# Mutating a nanobody against a ribonuclease P protein

The target was the ribonuclease P protein component from Microthrixaceae.

Target sequence: MPSSQGSRPPVGLTWRLTGRQAFHSLRRAGRKGHSGPVTVISAPSSAARPRVAFALSRKVGTAVTRNLIRRRLRALMSEAEQQGRLPINDYLIVGAPAITTLSYPQLRDHLSAAVRSANRPRSGVAR

Starting nanobody, numbered sequentially rather than by an antibody scheme: QVQLVESGGGLVQAGGSLRLSCAASGSITGVIQEGWYRQAPGKQRELVAAINDDGKTFYADSVKGRFTLSRDNAKNTVYLQMNSLKPEDTAVYYCNVVTDDYYWGQGTQVTVSS

Backbone model:
């Protein structure tokens, strides 16, 4: 994993995707979870906190709309972290255009389901 | 319903050591990650240390090198060895286990006096 993340602290989370190579590493090592218009890719992290990046294409809407969605997603991920519901991983959150039609509670439910799906326990691990 | 029970908290002088234990009352399946959070009065709860299902450990920067997280799968117990304790480590320490859902213990008080 690239080691340059965490130099710019956002509210609640400290990681931003810093390059194409970091993005590709996440996709290579990560597991995907889907719920409605929300896709989450989860991969192992070297940081002591969850790190989050967002992929919202121009098809989702205007820059203003995309920024609003990013703010809502970031707030929801920060809430999950605060509540101890978010395993320490790197996360890429991908939004399909229909994401703009969701209320805040609907977005929370889809994001939570996608996160749980992306983090599902590995098969064959003894506990 | 499975319960998490923390133990090992207490009062200790700065520079001292404590070992926290978190035991489950029954079997928990599908564990993704487990560890310890802490909350000091007037502050938000923060991660201290965690271990994921492949054995990788994570530590907050403020405790790196002083705290060691370990897991005994046979006893279904997670330990937090806390060395070189500082007054700033004073908090309620909570055990946390994440599966499809999440579990919290009731907390154990750690007080570090100067």
């Amino acid at each position: 994993m690239p080691s340059s993340q965490g130099s710019r602290p956002p509210v609640g989370l400290t990681w931003r995707l810093t390059g194409r190579q970091a993005f590709h590493s996440l996709r290579r090592a990560g597991r995907k979870g889907h719920s409605g218009p929300v896709t989450v890719i989860s991969a192992p992290s070297s940081a002591a906190r969850p790190r989050v990046a967002f992929a919202l294409s121009r098809k989702v809407g205007t820059a203003v709309t995309r920024n609003l969605i990013r703010r809502r997603l970031r707030a929801l991920m920060s809430e999950a972290e605060q509540q101890g519901r978010l395993p320490i991983n790197d996360y890429l959150i991908v939004g399909a255009p229909a994401i703009t039609t969701l209320s805040y509670p609907q977005l929370r439910d889809h994001l939570s389901a996608a996160v749980r799906s992306a983090n599902r326990p590995r098969s064959g691990v003894a506990r | 319903q499975v319960q998490l029970v923390e133990s090992g908290g207490g009062l200790v002088q700065a520079g001292g050591s404590l070992r926290l234990s978190c035991a489950a009352s029954g079997s928990i399946t599908g564990v993704i990650q487990e560890g310890w959070y802490r909350q000091a009065p007037g502050k938000q709860r923060e991660l201290v240390a965690a271990i994921n299902d492949d054995g990788k450990t994570f530590y907050a920067d403020s405790v790196k090198g002083r705290f060691t997280l370990s897991r005994d799968n046979a006893k279904n117990t997670v330990y937090l060895q806390m060395n070189s304790l500082k007054p700033e480590d004073t908090a309620v320490y909570y055990c946390n286990v994440v599966t499809d859902d999440y579990y919290w213990g009731q907390g154990t008080q750690v007080t570090v006096s100067s």

All structures and binding effects described here were computed, not measured.

## CDR3 and the target's G84–P87 loop

Trial 1 made N96→D in the binder's CDR3, where the asparagine had hydrogen-bonded to the backbone of target G84. The predicted interface after N96→D was plausibly less stable, so the starting nanobody remained the working design. The variant had no reliable pose. Aspartate matches asparagine in size but cannot donate a side-chain hydrogen bond, which probably made it a poor partner for a backbone carbonyl.

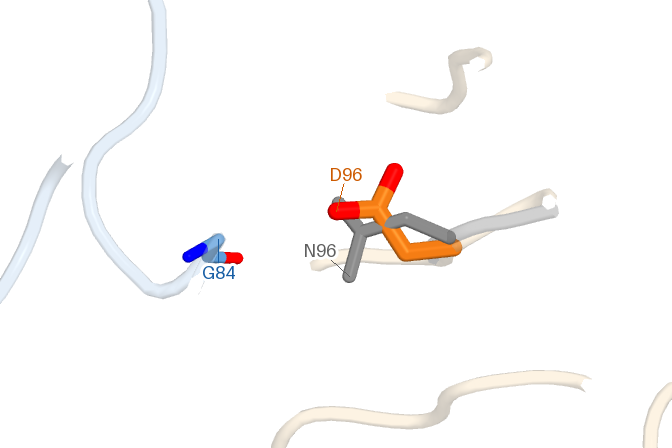
N96→D laid onto the earlier design's pose beside target G84, with the old side chain gray, the new one orange and the target blue. Only one of the repeated predictions is pictured each time, with dashes for its possible hydrogen bonds; the discussion ignores those that don't recur across predictions.

Trial 2 looked at Y102→L, replacing a CDR3 tyrosine that lay against target R85. The predicted call was reduced binding, and the mutation was dropped. The leucine could not be placed with confidence. A flat ring can lie along an arginine side chain, and a shorter, branched residue may have been unable to cover the same surface.

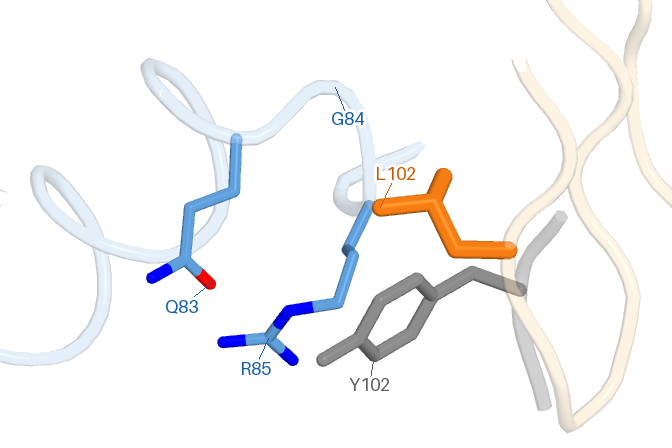
Y102→L with target Q83, G84 and R85.

## Around target P87 and I88

Trial 3 combined A50→L/D53→P/V98→S. In CDR2, A50 had grazed target I88 and D53 had just reached target P121 and R122, while V98 in CDR3 had rested on target P87. Binding-wise, the variant was predicted to be impaired, and it was set aside. No dependable pose emerged. Added bulk, a constrained backbone or lost hydrophobic contact could each have contributed.

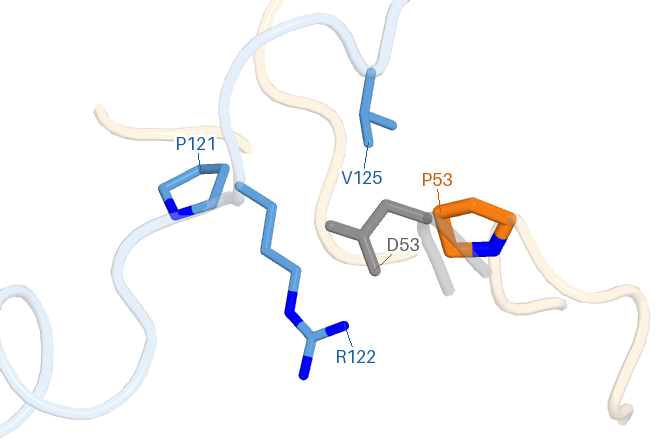
D53→P with target P121, R122 and V125.

Trial 4 took A50→L alone, enlarging the alanine at the edge of target I88. What A50→L did to modelled binding was weaken it, so alanine stayed. The pose was again uncertain, but there may have been little room here, since binder L47 and F58 already leaned on target I88. This mutation was harmful by itself, though that did not clear its companions in trial 3.

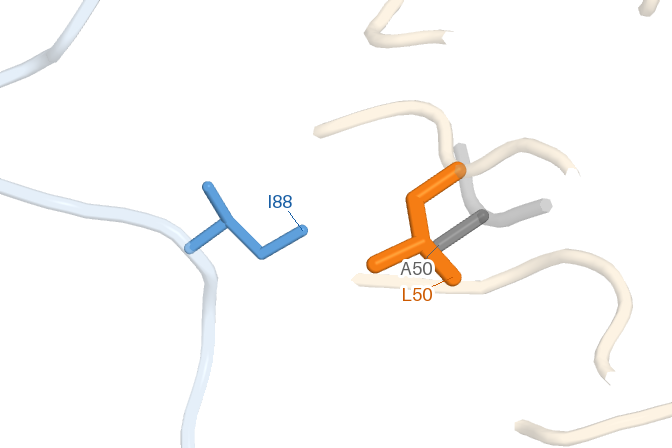
A50→L with target I88.

Trial 5 made V98→Y, putting a large aromatic in place of the valine that sat on target P87. Adding V98→Y to the binder was expected to make binding weaker, and it was not kept. No trustworthy contacts were available for the tyrosine. Its rigid ring was possibly too large for the space between CDR3 and the target loop.

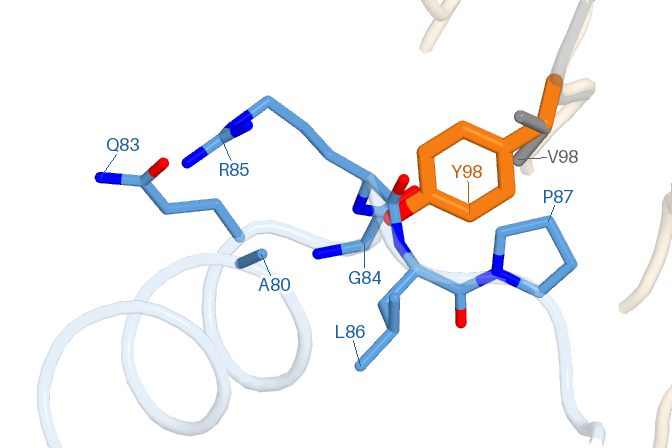
V98→Y laid onto the earlier design's pose, with target A80, Q83, G84, R85, L86 and P87.

## The target's C-terminal tail and the interface rim

Trial 6 introduced I28→P in CDR1, where the isoleucine had brushed target R127. With I28→P in place, predicted binding was weaker than for the working design, which stayed as it was. The variant's placement was unresolved. Proline restricts the backbone and removes an amide hydrogen, so the cost may have come from reshaping CDR1 more than from losing so light a contact.

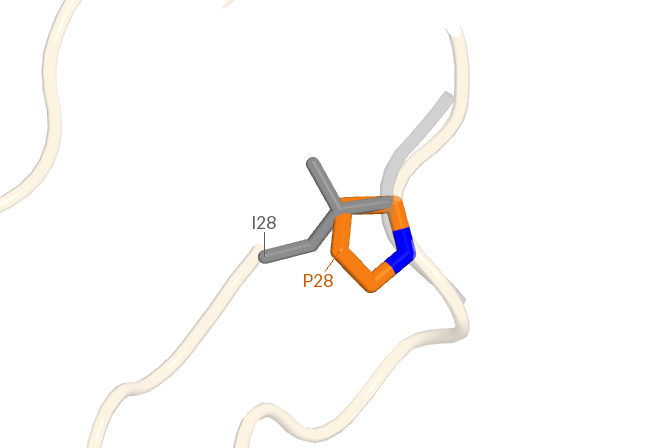
I28→P laid onto the earlier design's pose, with no target residue near enough to draw.

Trial 7 made T99→A in CDR3, at a threonine with no persistent target contact. The modelled interface after T99→A was plausibly more stable, and the variant became the working design. Alanine made no lasting contact either, but binder N96 now packed against target G84 as well as hydrogen-bonding to it. The smaller side chain may have let CDR3 settle closer, an indirect effect that the contacts did not establish.

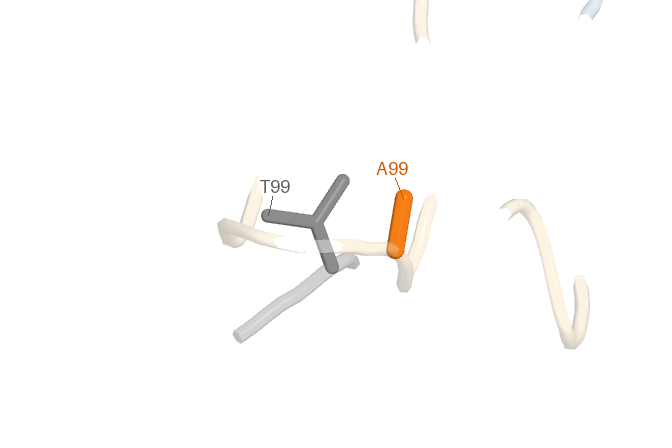
T99→A, with no target residue near enough to draw.

Trial 8 looked at V31→F/D54→A/Y102→F. V31 in CDR1 had lain against target R127, D54 in CDR2 had lacked a regular partner, and Y102 had rested on target R85. The predicted call was enhanced binding, and all three mutations were carried forward.

F31 and F102 kept the same arginine partners, and A54 stayed out of steady contact, so the contacts did not explain the gain. A ring at 31 might have covered target R127 better than valine did, but no mutation could be credited individually.

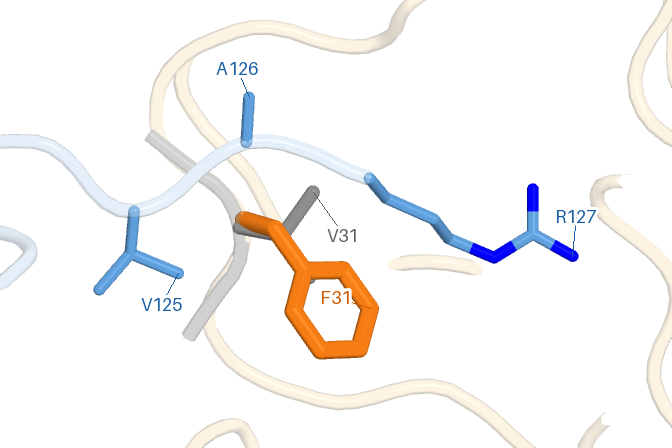
V31→F with target V125, A126 and R127.

Trial 9 combined E34→D/A50→W/A99→W. E34 in CDR1 had packed against target R127 and formed a salt bridge with it, while A50 and A99 had only skimmed target I88 and R116, respectively. In binding terms, the variant was computed to be severely impaired, and it was discarded.

No credible pose was obtained. Tryptophan at 50 plausibly crowded a site where leucine had already been unfavorable. The shorter acid at 34 and the bulk at 99 could also have contributed.

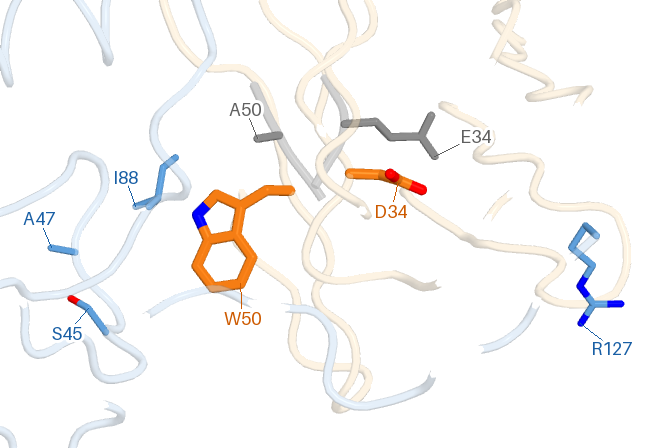
A50→W/E34→D with target S45, A47, I88 and R127.

## CDR3 between the target loop and R116

Trial 10 made D101→H, at a CDR3 aspartate in glancing contact with target R116. What D101→H did to predicted binding was leave it about as it was, and the working design kept D101. Histidine touched the same arginine just as lightly. An acid near an arginine can look valuable, but this pair was apparently too loosely engaged for the charge to matter much.

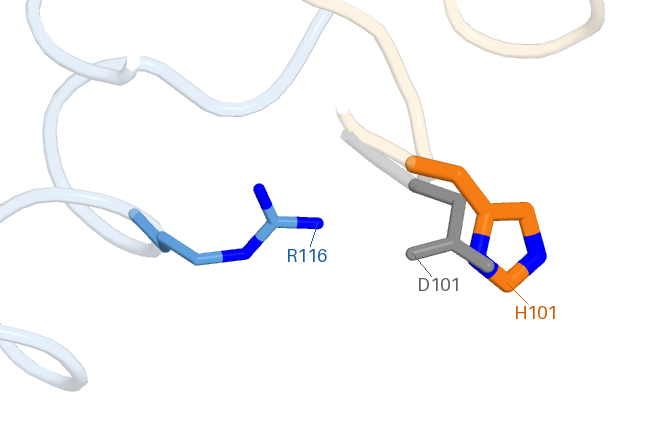
D101→H with target R116.

Trial 11 made V98→I, at a valine that by then lay against target R85 and P87. Adding V98→I was expected to make binding tighter, and it joined the working design.

Isoleucine packed along target G84, R85, L86 and P87, and the backbone of binder A99 gained a hydrogen bond to target R116. One extra carbon probably filled spare room against the loop while keeping valine's branched shape, which the tyrosine of trial 5 had not preserved.

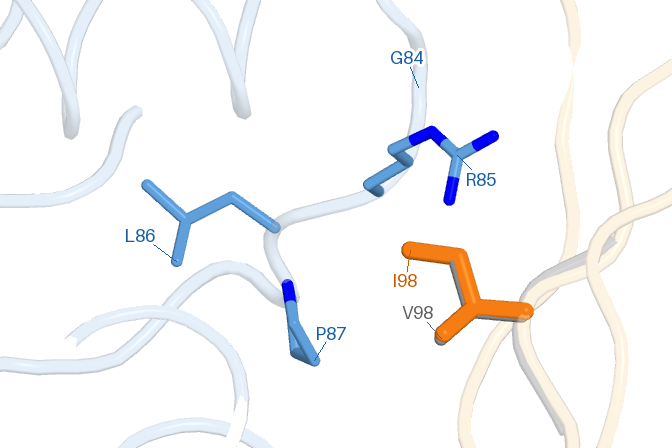
V98→I with target G84, R85, L86 and P87.

Trial 12 made F102→A, removing a ring that touched both target R85 and R116. With F102→A in place, computed binding was weaker than for the working design, so phenylalanine stayed.

Alanine still met target R85 but no longer packed against target R116, and the backbones of binder A99 and D100 lost their hydrogen bonds to that residue. The ring may have held the arginine where CDR3 could bond to it. A preference for an aromatic here also fitted the earlier leucine result.

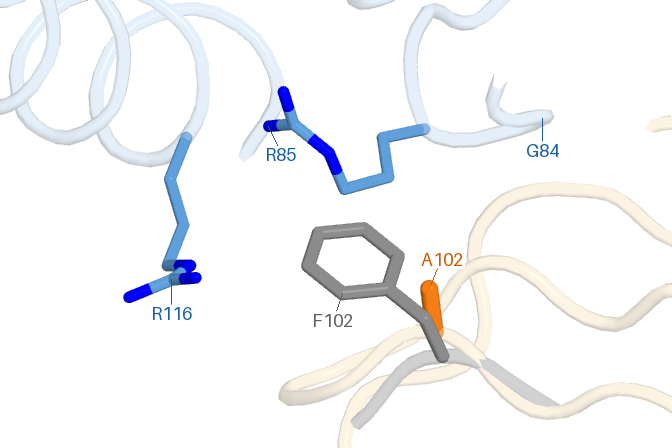
F102→A with target G84, R85 and R116.

## CDR1 and its surroundings

Trial 13 combined F31→I/A54→D/A99→T, returning positions 54 and 99 to their starting residues. F31 had leaned on target R127, A54 had made no consistent contact, and the A99 backbone had bonded to target R116. The predicted interface after these mutations was plausibly less stable, and none was kept.

I31 packed along target V125, A126 and R127 and made a backbone-to-backbone hydrogen bond with that valine. Binder T29, I32 and Q33 gained packing on target A126, N119 and I88, respectively. However, T99 had no stable contact, binder I98 lost target L86, and binder Y37 lost both its hydrogen bond to the target E81 backbone and its packing on target G84. Gains along the tail seemingly did not repay losses around the central loop. The result agreed with trial 7 on threonine at 99, without isolating it.

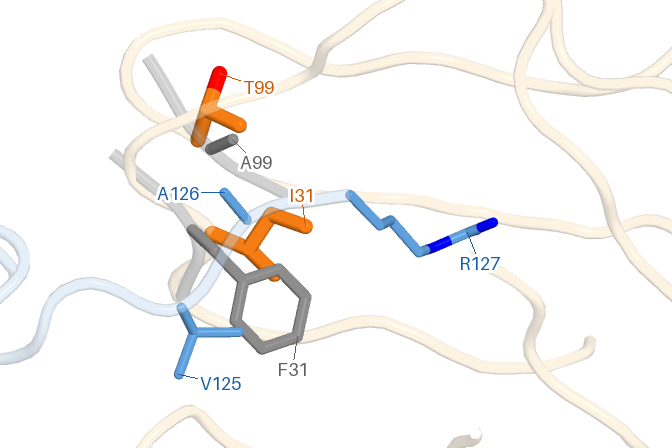
F31→I/A99→T with target V125, A126 and R127.

Trial 14 looked at I32→D/Y59→H/V97→I. I32 in CDR1 had nestled against target P87 and P121, while Y59 in CDR2 and V97 in CDR3 had only grazed target A48 and R127, respectively. The prediction was reduced binding, and the working design stood.

D32 kept target P87 but lost target P121, whereas H59 and I97 retained their faint contacts. Placing a charge between nonpolar proline rings seemed the likeliest cost, since it would shed water without gaining a partner, although that mutation was not tested alone.

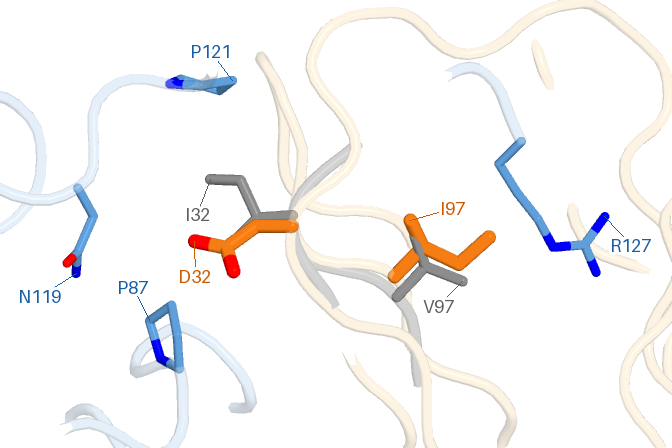
I32→D/V97→I with target P87, N119, P121 and R127.

## The target backbone around G84

Trial 15 made N96→L, at the asparagine that both packed against target G84 and hydrogen-bonded to its backbone. Binding-wise, the N96→L variant was predicted to be greatly impaired, and asparagine was retained.

Leucine still touched target G84 but could not make the hydrogen bond, and the binder's framework W104 lost its packing on the same glycine. Together with N96→D, this suggested that the site needed a hydrogen-bond donor, because neither an acid nor a hydrophobe of similar size could stand in.

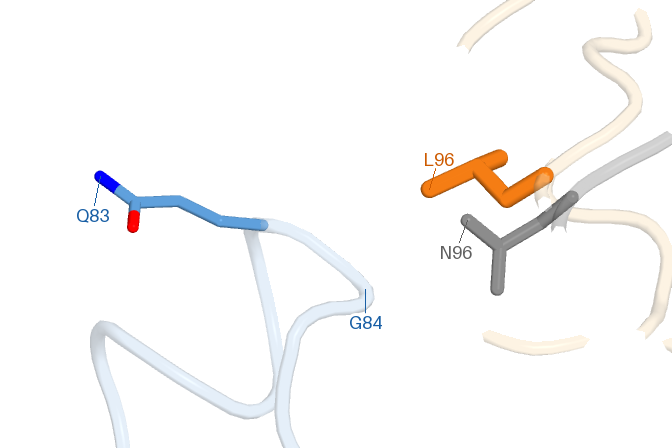
N96→L with target Q83 and G84.

Trial 16 combined E34→D/D100→H/F102→N. E34 had held the salt bridge to target R127, the D100 backbone had bonded to target R116, and F102 had lain against target R85 and R116. What these mutations did to modelled binding was weaken it sharply, and they were dropped.

D34 kept both its packing and the salt bridge. H100 merely brushed target P121, and N102 scarcely reached target G84 and R85. The hydrogen bonds from binder positions 99 and 100 to target R116 disappeared, as did the bond from binder N96 to target G84 and the packing of binder L47 on target I88. Binder F31 gained a backbone bond with target V125, and binder Q33 and Y37 gained packing on target I88 and Q82. The pattern pointed more to a dislodged CDR3 than to the shorter acid, though the effects could not be separated.

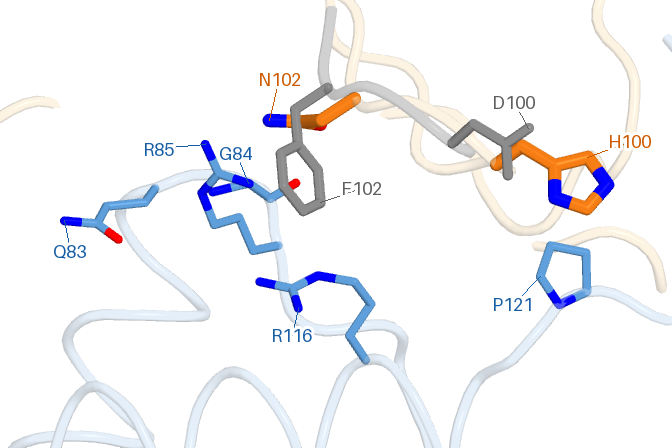
F102→N/D100→H with target Q83, G84, R85, R116 and P121.

Trial 17 made I98→F, replacing the isoleucine that ran along target G84 through P87. Adding I98→F was expected to make binding much weaker, so isoleucine stayed.

Phenylalanine packed only against target R85 and P87, and binder N96 lost its hydrogen bond to target G84. As suspected for tyrosine, the ring probably overfilled the site and pushed the neighboring asparagine away from its partner.

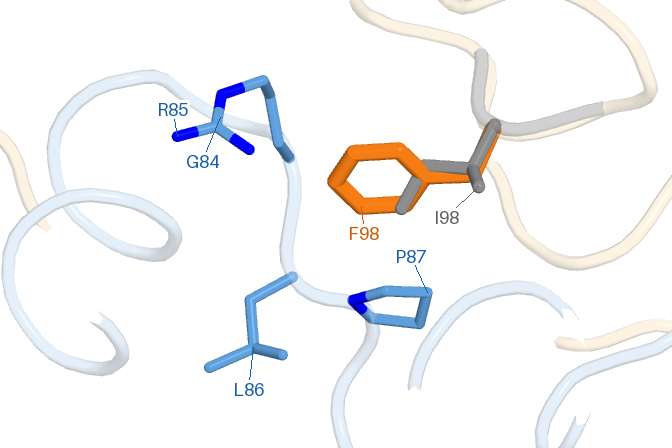
I98→F with target G84, R85, L86 and P87.

## The whole interface

The best design overall was the working design from trial 11, carrying V31→F/D54→A/V98→I/T99→A/Y102→F. It was predicted to bind far better than the starting nanobody, and its interface was modelled with confidence.

Final sequence: QVQLVESGGGLVQAGGSLRLSCAASGSITGFIQEGWYRQAPGKQRELVAAINDAGKTFYADSVKGRFTLSRDNAKNTVYLQMNSLKPEDTAVYYCNVIADDFYWGQGTQVTVSS

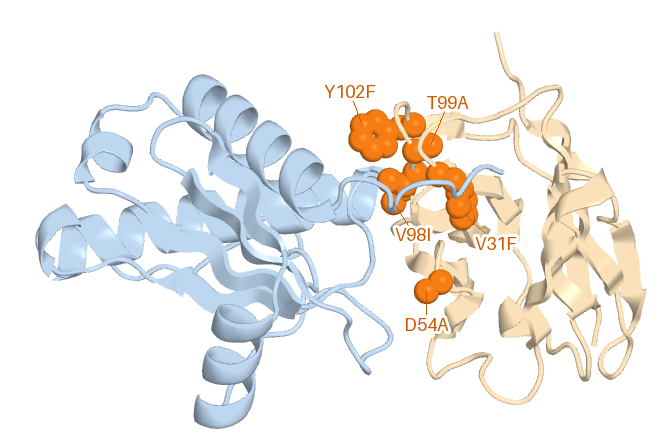
The final complex, with the target pale blue, the binder pale orange and the side chains that differ from the start as orange spheres.

The predictions favored a binder fitted closely to the target's G84–I88 loop. The clearest preferences were in CDR3: asparagine at 96 to hydrogen-bond to the target G84 backbone, a medium-sized branched hydrophobe at 98, with isoleucine the best tried, and an aromatic at 102 against target R85 and R116. Alanine was preferred to threonine at 99, where it was the backbone, along with that of binder D100, that engaged target R116. Position 101 accepted either aspartate or histidine.

In CDR1, the favored design placed a hydrophobe at 32 against target P87 and P121, with F31 and E34 on target R127, although the evidence for these came only from combined mutations. Binder Q33, L47 and F58 met target I88, and framework Y37, R45 and W104 hydrogen-bonded to the target backbone at E81, Q82 and Q83. Those supporting positions were never varied.

The predictions disfavored losing the donor at 96, aromatic rings at 98, added bulk at 50, proline at 28 and removal of the ring at 102, with a less certain warning against charge at 32. Overall, they favored modest changes in size that preserved the CDR3 hydrogen bonds to target G84 and R116 over new tail contacts that came with the loss of those bonds.